# Mutating a nanobody against HypA

The target is the bacterial hydrogenase maturation factor HypA.

Target sequence: MHELSLAQEIAHLVLNVAAQKGAKSVLRIELEIGELSFLSLEQVKFWLKACLEGTIASKAEVILLTVKPVVRCDSCGYEGDIQVEETEVLHFILPVLLCPGCGSDRVEVVQGRDCILRRIEVEV

Starting nanobody, numbered sequentially along the chain: QVQLQESGGGLVQAGGSLRLSCAASGSLFGIGMLTWYRQAPGKQREWVATMSRNGKLYYASSVEGRFTLSRDNAKNTVYLQMNSLKPEDTAVYYCNLFLDILDYWGQGTQVTVSS

Predicted complex (target, then binder):
């Protein structure tokens, strides 16, 4: 499960940073989750809380923020936001990335694919 | 140091049962989250089941009702009882012990389910 593996990585990072700062406890954890990661925010939060159970971060408030994708078009040089299109046939989502400037599918994602630990708030 | 050793794998016919063991050396066994993963040839590693630090049990939908986690604290061992095995359960099974800022992996045990 991708969300569990990610939650374990985040928990390691939070606890390492907290230890480096000599923290007594972790009060808040802020994550940025890219829309193109296709992660379940609810599962990420669930597994992160499970991973932190019994640690100095067990009572931390977990804040999840979504991050919109930014792309660079190889065809026309556009760099900026992109609207994620979906296909509604049979109620499934099939995301397609198209350049808003020229309609090319030759786009590179420069942000909005990953989950990033933005900050933690600790008590020292 | 924690070292993990899986055992209990083998060849079994479909519908059969196996019990896997994940034995941990060291004093930190009881404070970690223990997870079973499996990996079939040519496929990505797949989550199977997790025992949380509080002893709560979680299962992948593909194994729920057929696989059961349990633990023996005296032996520092977690068991995965696998019943009603199917050919699609064929894989190398790994245990992972997640402790705070470190995690530990065993070397894996092969489970082969023949039709």
């Amino acid at each position: 499960m991708h969300e569990l593996s990610l939650a374990q990585e985040i928990a390691h990072l939070v606890l390492n940073v907290a230890a480096q700062k000599g923290a007594k406890s972790v009060l808040r954890i802020e994550l940025e989750i890219g829309e193109l990661s296709f992660l379940s925010l609810e599962q990420v939060k669930f597994w992160l809380k499970a991973c932190l159970e019994g640690t100095i971060a067990s009572k931390a408030e977990v804040i999840l923020l979504t991050v919109k994708p930014v792309v660079r078009c190889d065809s026309c040089g556009y760099e900026g936001d992109i609207q994620v299109e979906e296909t509604e046939v049979l109620h499934f989502i099939l995301p397609v990335l198209l350049c808003p400037g020229c309609g090319s599918d030759r786009v590179e994602v420069v942000q909005g694919r990953d989950c990033i630990l933005r900050r933690i708030e600790v008590e020292v | 140091q924690v070292q993990l050793q899986e055992s209990g794998g083998g060849l079994v016919q479909a519908g059969g049962s196996l019990r896997l063991s994940c034995a941990a050396s060291g004093s930190l066994f009881g404070i970690g989250m223990l997870t079973w993963y499996r990996q079939a040839p040519g496929k990505q590693r797949e989550w199977v089941a997790t025992m949380s630090r509080n002893g709560k049990l979680y299962y992948a939908s593909s194994v729920e009702g057929r696989f059961t986690l349990s633990r023996d604290n005296a032996k520092n061992t977690v068991y995965l009882q696998m019943n009603s095995l199917k050919p699609e359960d064929t894989a190398v099974y790994y245990c992972n012990l997640f402790l705070d800022i470190l995690d530990y992996w065993g070397q894996g045990t092969q489970v082969t389910v023949s039709s």

All structures and binding effects described here are computational predictions, with no experimental measurements behind them.

## Trial 1: N96V, L99N and L102H

Combining N96V, L99N and L102H weakened predicted binding, so the starting design remained the parent sequence. In the binder's CDR3, Asn96 had only grazed target Gln8, while Leu99 and Leu102 had brushed target His12. The variant could not be placed reliably on HypA, and such faint original contacts did little to explain why.

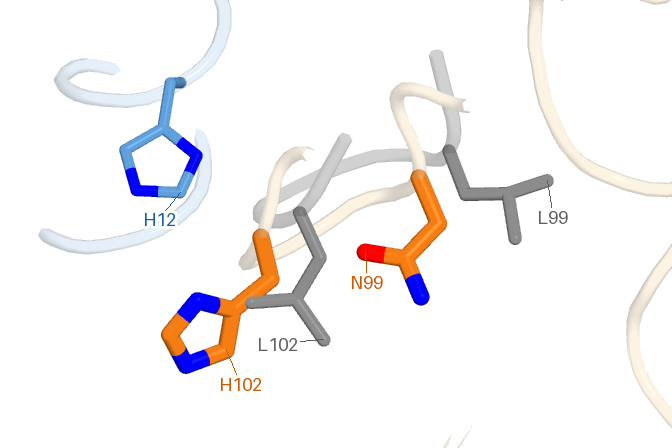
L102H and L99N near target His12, with old side chains in gray, new ones in orange and target residues in blue. These views use one predicted model apiece and draw its polar contacts as dashes; the text counts only contacts that most of the models share.

## Trial 2: M33L

With M33L alone, predicted affinity fell, and the mutation was set aside. Met33, in the binder's CDR1, had rested against target Cys51. Leucine is similarly hydrophobic but branched and less flexible, which may have made it an awkward fit in these surroundings. No dependable model of the complex emerged to check this.

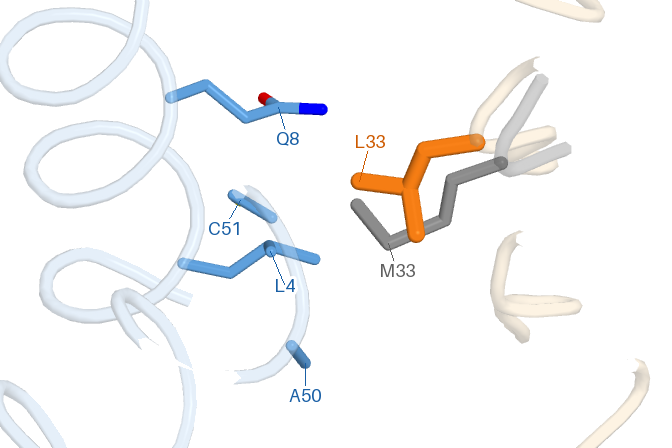
M33L with target Leu4, Gln8, Ala50 and Cys51.

## Trial 3: M33L, T35I and N54G

Together, M33L, T35I and N54G were predicted to stabilize the complex, and this variant became the parent sequence. In CDR1, Leu33 reached target Ala50 as well as Cys51. Ile35 packed against target Leu4, whereas threonine had only skimmed Leu4 and Gln8. In CDR2, Gly54 gave up the asparagine's packing and hydrogen bond with target Glu53.

Elsewhere, binder Asn96 gained a hydrogen bond to target Gln8, binder Arg53 lost its bond to the backbone of target Cys51, and binder Ile101 lost touch with target Asn16. Fuller hydrophobic packing plausibly outweighed these losses. Because M33L alone had been unfavorable, the gain seemed to require one or both of its companions.

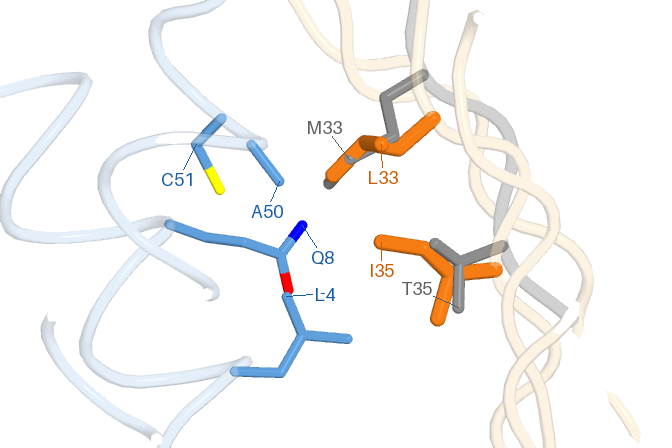
M33L and T35I with target Leu4, Gln8, Ala50 and Cys51.

## Trial 4: R53N, Y58L and F98L

Predicted binding was much weaker with R53N, Y58L and F98L, which were discarded. In the binder's CDR2, Arg53 had hydrogen-bonded to the backbone of target Ala50 and Glu53, and Tyr58 had lain against target Phe46 and Trp47. Binder Phe98, in CDR3, had contacted target Gln8, Ala11, His12 and Cys51. The variant's position was uncertain, and either the shorter reach at 53 or the removal of aromatic rings could have been responsible.

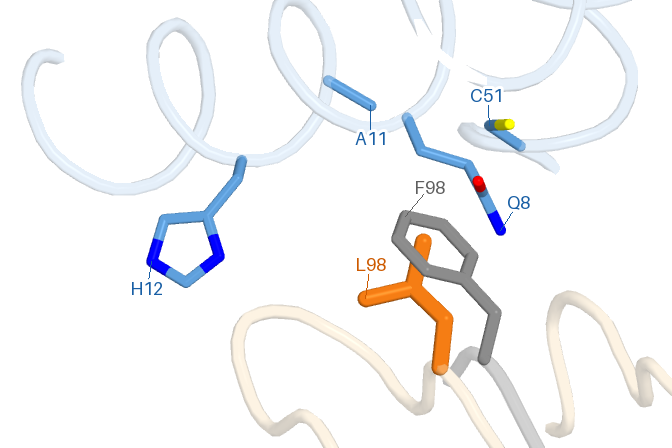
F98L with target Gln8, Ala11, His12 and Cys51.

## Trial 5: L33V, L99I and D100G

The set L33V, L99I and D100G sharply lowered predicted affinity and was not kept. Binder Leu33 had packed against target Ala50 and Cys51, binder Asp100 had touched target Thr55, and binder Leu99 had no consistent partner. The shorter valine may have fallen short of the target helix, but without a reliable structure the mutations could not be told apart.

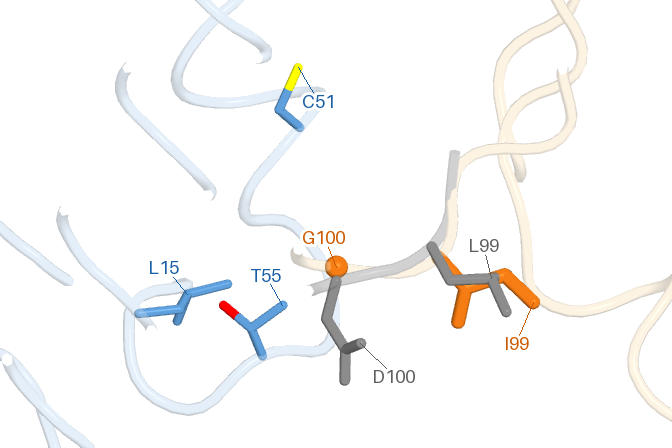
D100G and L99I, overlaid on the parent's pose, with target Leu15, Cys51 and Thr55.

## Trial 6: L33I

On its own, L33I was predicted to destabilize the complex greatly, so the binder kept Leu33. No trustworthy binding arrangement was found. Isoleucine has the same atoms as leucine but branches closer to the backbone, suggesting that the fit against target Ala50 and Cys51 depended on shape as well as hydrophobicity.

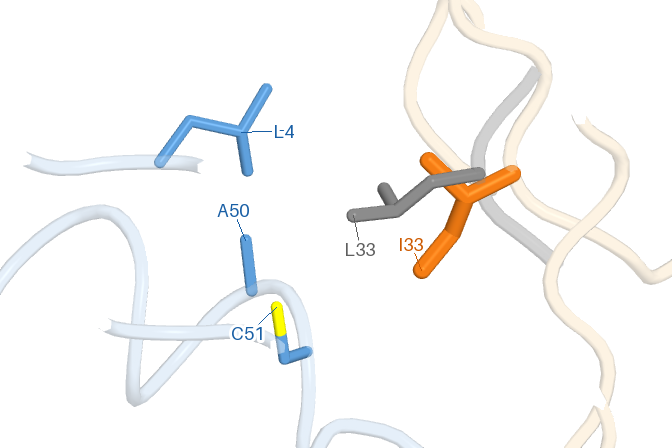
L33I, overlaid on the parent's pose, with target Leu4, Ala50 and Cys51.

## Trial 7: Y58H, D100Y and I101L

Y58H, D100Y and I101L gave weaker predicted binding, leaving the parent sequence unchanged. Binder His58 still met target Phe46 and Trp47. In CDR3, Tyr100 retained the contact with target Thr55 and added a hydrogen bond from its backbone to target His12, while Leu101 touched target Asn16 as well as Leu15. These added contacts did not account for the decline. The smaller, more polar histidine may have covered the aromatic patch less well than tyrosine.

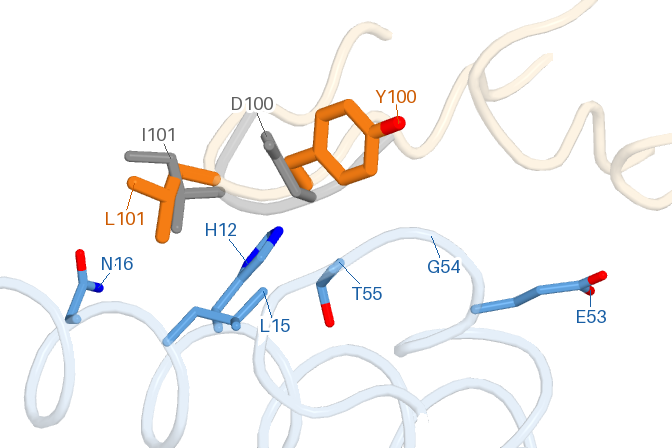
D100Y and I101L with target His12, Leu15, Asn16, Glu53, Gly54 and Thr55.

## Trial 8: F98L

Predicted affinity fell steeply with F98L alone, and Phe98 was retained. This binder ring had bridged target helices, touching Gln8, Ala11 and His12 on one and Cys51 on the other. The leucine variant had no well-defined placement, probably because a smaller, nonplanar side chain could not fill that space. This mutation alone could have accounted for the result of trial 4.

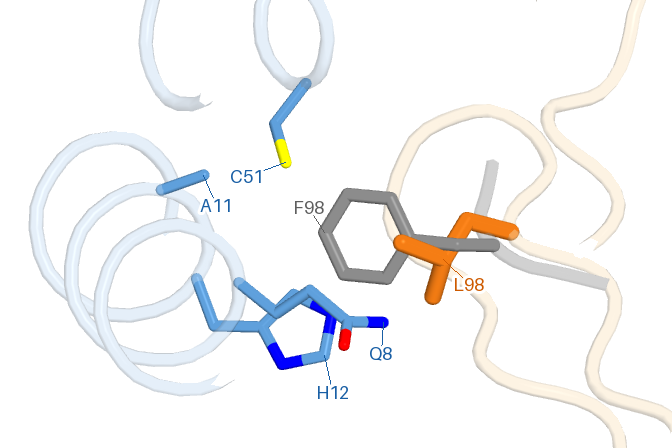
F98L, overlaid on the parent's pose, with target Gln8, Ala11, His12 and Cys51.

## Trial 9: L33I, I35T and F98L

L33I, I35T and F98L were predicted to destabilize the complex severely and were dropped. The modelling did not settle on a bound structure. L33I and F98L had each been damaging alone, so the result said little about returning binder position 35 to threonine, which had made less contact with target Leu4 than isoleucine did.

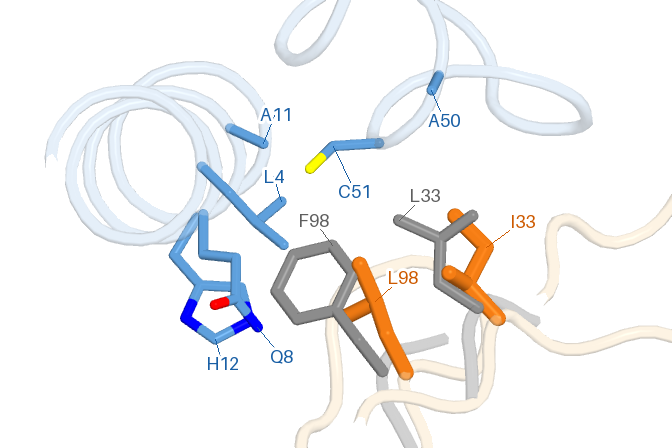
F98L and L33I, overlaid on the parent's pose, with target Leu4, Gln8, Ala11, His12, Ala50 and Cys51.

## Trial 10: F98Y

The single mutation F98Y made predicted binding far weaker and was rejected. Tyrosine preserved the binder's ring but added a hydroxyl, and the variant could not be positioned with confidence. The site around target Ala11 and Cys51 may have lacked room or a bonding partner for that group. Taken with F98L, this suggested a close match to phenylalanine.

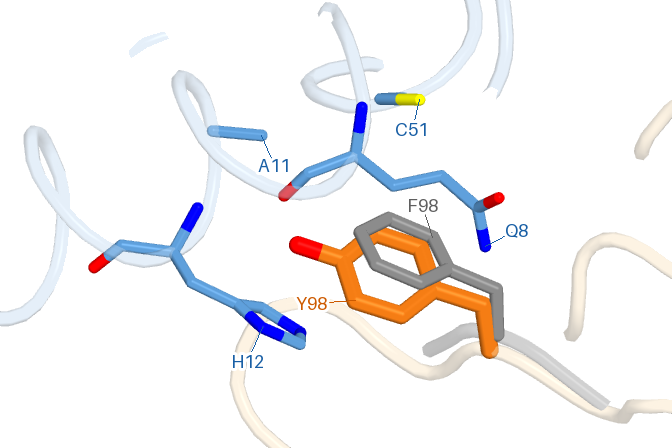
F98Y, overlaid on the parent's pose, with target Gln8, Ala11, His12 and Cys51.

## Trial 11: Y58T, F98L and D103L

With Y58T, F98L and D103L, predicted affinity dropped greatly, and the parent sequence stood. Besides removing the binder's rings at 58 and 98, this set replaced CDR3 Asp103, which had leaned on target His12, with a nonpolar residue. No convincing complex resulted, and the presence of F98L obscured any effect of the other mutations.

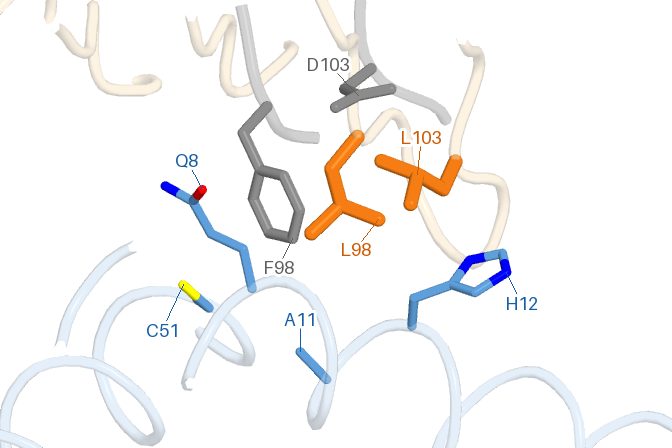
F98L and D103L with target Gln8, Ala11, His12 and Cys51.

## Trial 12: L33I, L99F and D100K

Predicted binding was again much weaker with L33I, L99F and D100K, and none was adopted. The binder gained a ring at 99, which had lacked a lasting contact, and a reversed charge at 100, beside target Thr55. Its placement was unresolved. L33I had already been costly alone, so little could be concluded about either CDR3 mutation.

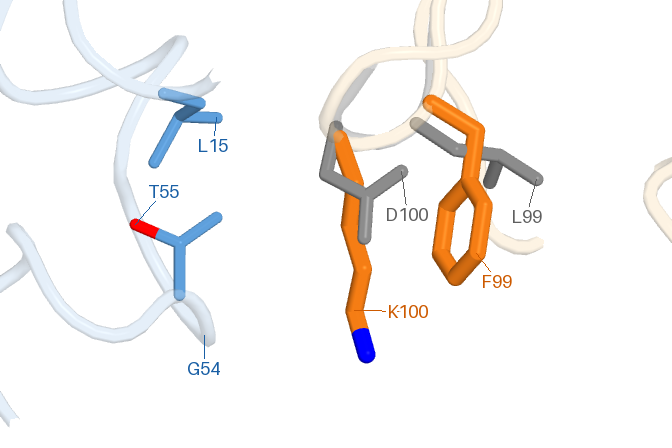
D100K and L99F with target Leu15, Gly54 and Thr55.

## Trial 13: S52T

S52T raised predicted affinity and joined the parent sequence. Ser52, in the binder's CDR2, had made no persistent contact, whereas threonine lightly touched target Trp47. So faint a contact hardly explained the gain by itself. Threonine keeps the hydroxyl while adding a methyl group, and its branching may also have steadied the loop.

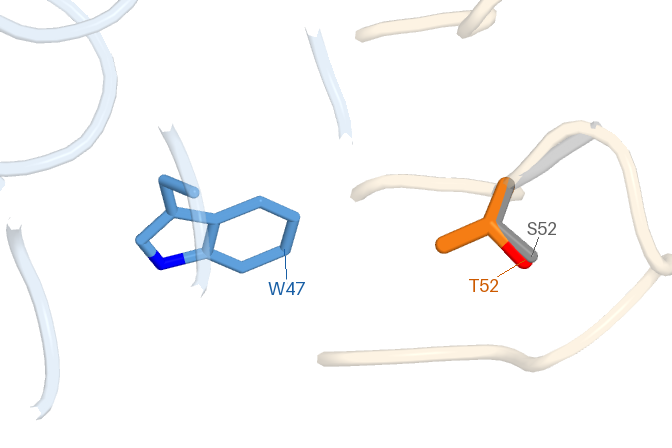
S52T beside target Trp47.

## Trial 14: T50L, Y58N and I101V

T50L, Y58N and I101V brought a large fall in predicted affinity and were not carried forward. Binder Thr50 and Tyr58 had both packed against target Trp47, with Tyr58 also covering Phe46, and binder Ile101 had met target Leu15. Leucine may have crowded the tryptophan, while asparagine and valine offered less nonpolar surface. The bound geometry was too uncertain to distinguish these possibilities.

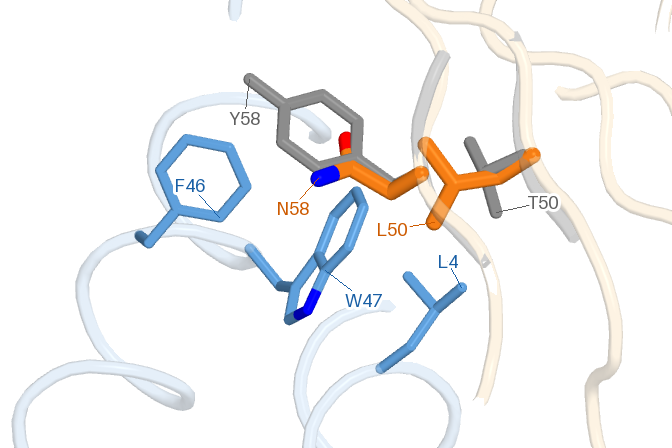
T50L and Y58N, overlaid on the parent's pose, with target Leu4, Phe46 and Trp47.

## Trial 15: I35F, Y58F and D103S

The combination of I35F, Y58F and D103S was predicted to destabilize the complex strongly and was discarded. It put a bulky ring where binder Ile35 had met target Leu4, removed the hydroxyl from binder Tyr58, and took away the binder's charge beside target His12. Crowding at 35 was one plausible cause, although no reliable complex was available to examine.

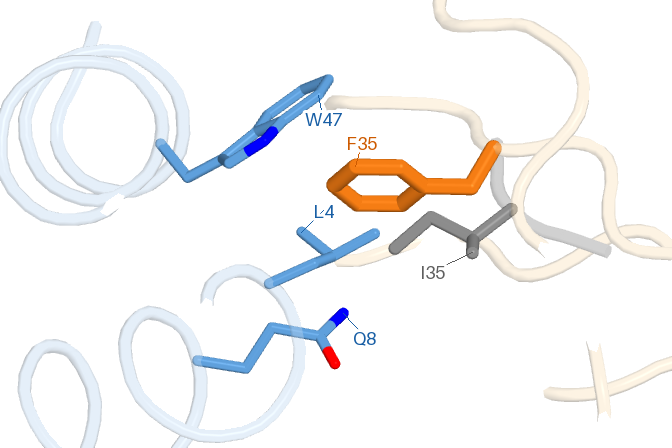
I35F with target Leu4, Gln8 and Trp47.

## Trial 16: D103T

D103T alone left predicted binding much weaker, so Asp103 stayed. Binder Thr103 formed a hydrogen bond to target His12, where aspartate had simply packed, but binder Leu33 lost its contact with target Ala50. The binder may have shifted, or the negative charge may have mattered near the histidine. Either way, a new hydrogen bond did not guarantee a better interface.

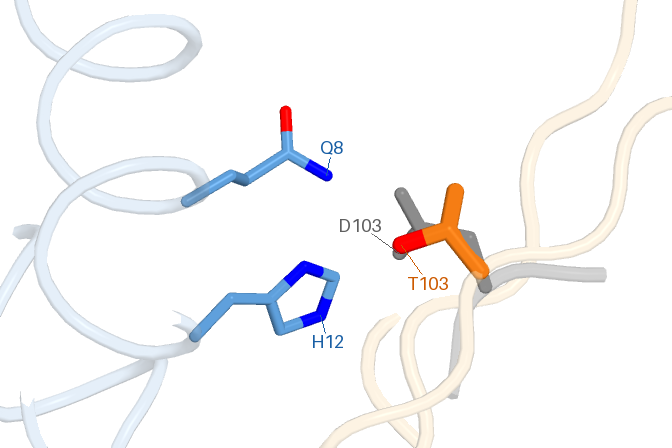
D103T with target Gln8 and His12.

## Trial 17: D100G

By itself, D100G was predicted to stabilize the complex, and it entered the parent sequence. Binder Asp100 had by now been hydrogen-bonding to target His12 through its backbone, and glycine preserved that bond. Binder Arg53 lost its bond to the backbone of target Ala50, so the contacts offered no clear reason for the gain. Glycine may have relaxed the loop or removed an unhelpful charge. In hindsight, the loss in trial 5 more likely came from L33V or L99I, though that parent had lacked S52T.

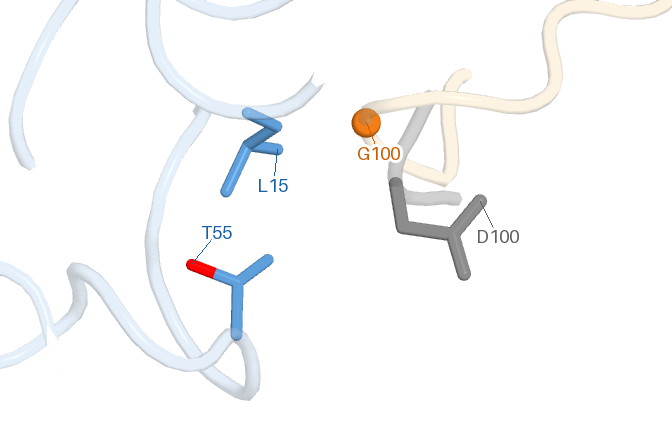
D100G with target Leu15 and Thr55.

## Trial 18: L33Q

Predicted affinity fell sharply with L33Q, and the binder again kept Leu33. The variant had no dependable placement on HypA. A polar amide was probably a poor partner for target Ala50 and Cys51, and together with L33I the result suggested that this site favored both leucine's shape and its nonpolar character.

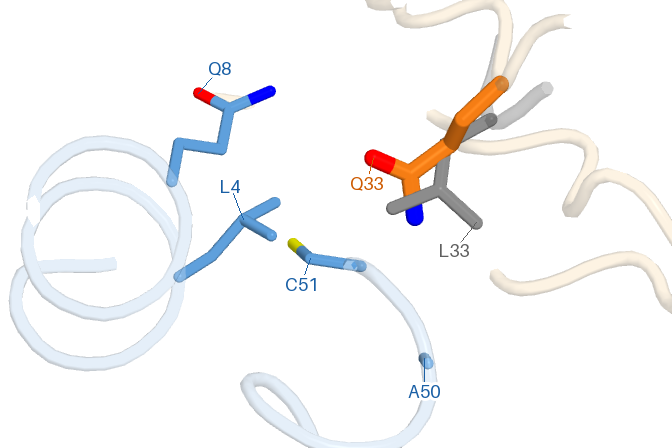
L33Q with target Leu4, Gln8, Ala50 and Cys51.

## Trial 19: I35F, R53Y and I101H

I35F, R53Y and I101H made predicted binding far weaker and were not retained. Binder Ile35 and Ile101 had packed against target Leu4 and Leu15, respectively, and the backbone of Ile101 had bonded to target His12. Binder Arg53 had lain against target Glu53 and bonded to its backbone. Rings may have fitted these sites poorly, but the complex was not modelled confidently and no mutation was isolated.

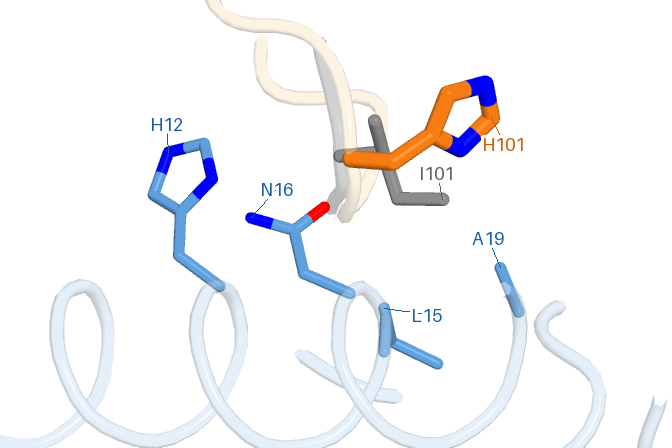
I101H with target His12, Leu15, Asn16 and Ala19.

## The resulting design

The best design came from trial 17 and carried M33L, T35I, S52T, N54G and D100G. Its interface was modelled with confidence, and its predicted binding was much stronger than that of the starting nanobody.

Final sequence: QVQLQESGGGLVQAGGSLRLSCAASGSLFGIGLLIWYRQAPGKQREWVATMTRGGKLYYASSVEGRFTLSRDNAKNTVYLQMNSLKPEDTAVYYCNLFLGILDYWGQGTQVTVSS

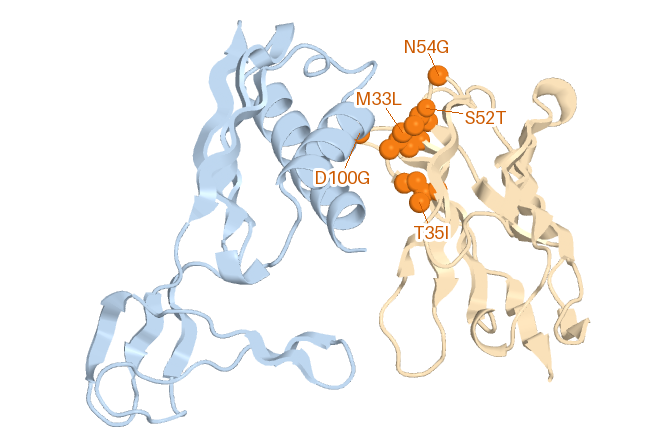
The whole final complex, with the target in pale blue, the binder in pale orange and side chains that differ from the start as orange spheres.

## What HypA wants from a binder

The predictions favored a closely fitted hydrophobic core against the target's helices. The clearest preferences were binder Phe98, against target Gln8, Ala11, His12 and Cys51, and binder Leu33, against target Ala50 and Cys51. Leucine's advantage appeared only alongside Gly54 and Ile35, the latter packing on target Leu4.

The target's aromatic patch was covered by binder Tyr58, against Phe46 and Trp47, and by binder Thr50 and framework Trp47, both against the target's Trp47. Binder Ile101 covered target Leu15. These residues were never mutated singly, so the case for them was less direct. Threonine was favored over serine at binder position 52.

Polar contacts completed the modelled interface. Binder Tyr37 and Asn96 hydrogen-bonded to target Gln8, and binder Arg53 to the backbone of target Glu53. Target His12 bonded to the binder's backbone at 100 and 101 and packed against binder Asp103. At 100, glycine was preferred to aspartate.

The predictions argued against leucine or tyrosine at binder position 98, isoleucine or glutamine at 33, and threonine at 103, and more tentatively against a bulky ring at 35. They favored preserving the exact shape of the core while making small adjustments in the neighboring loops.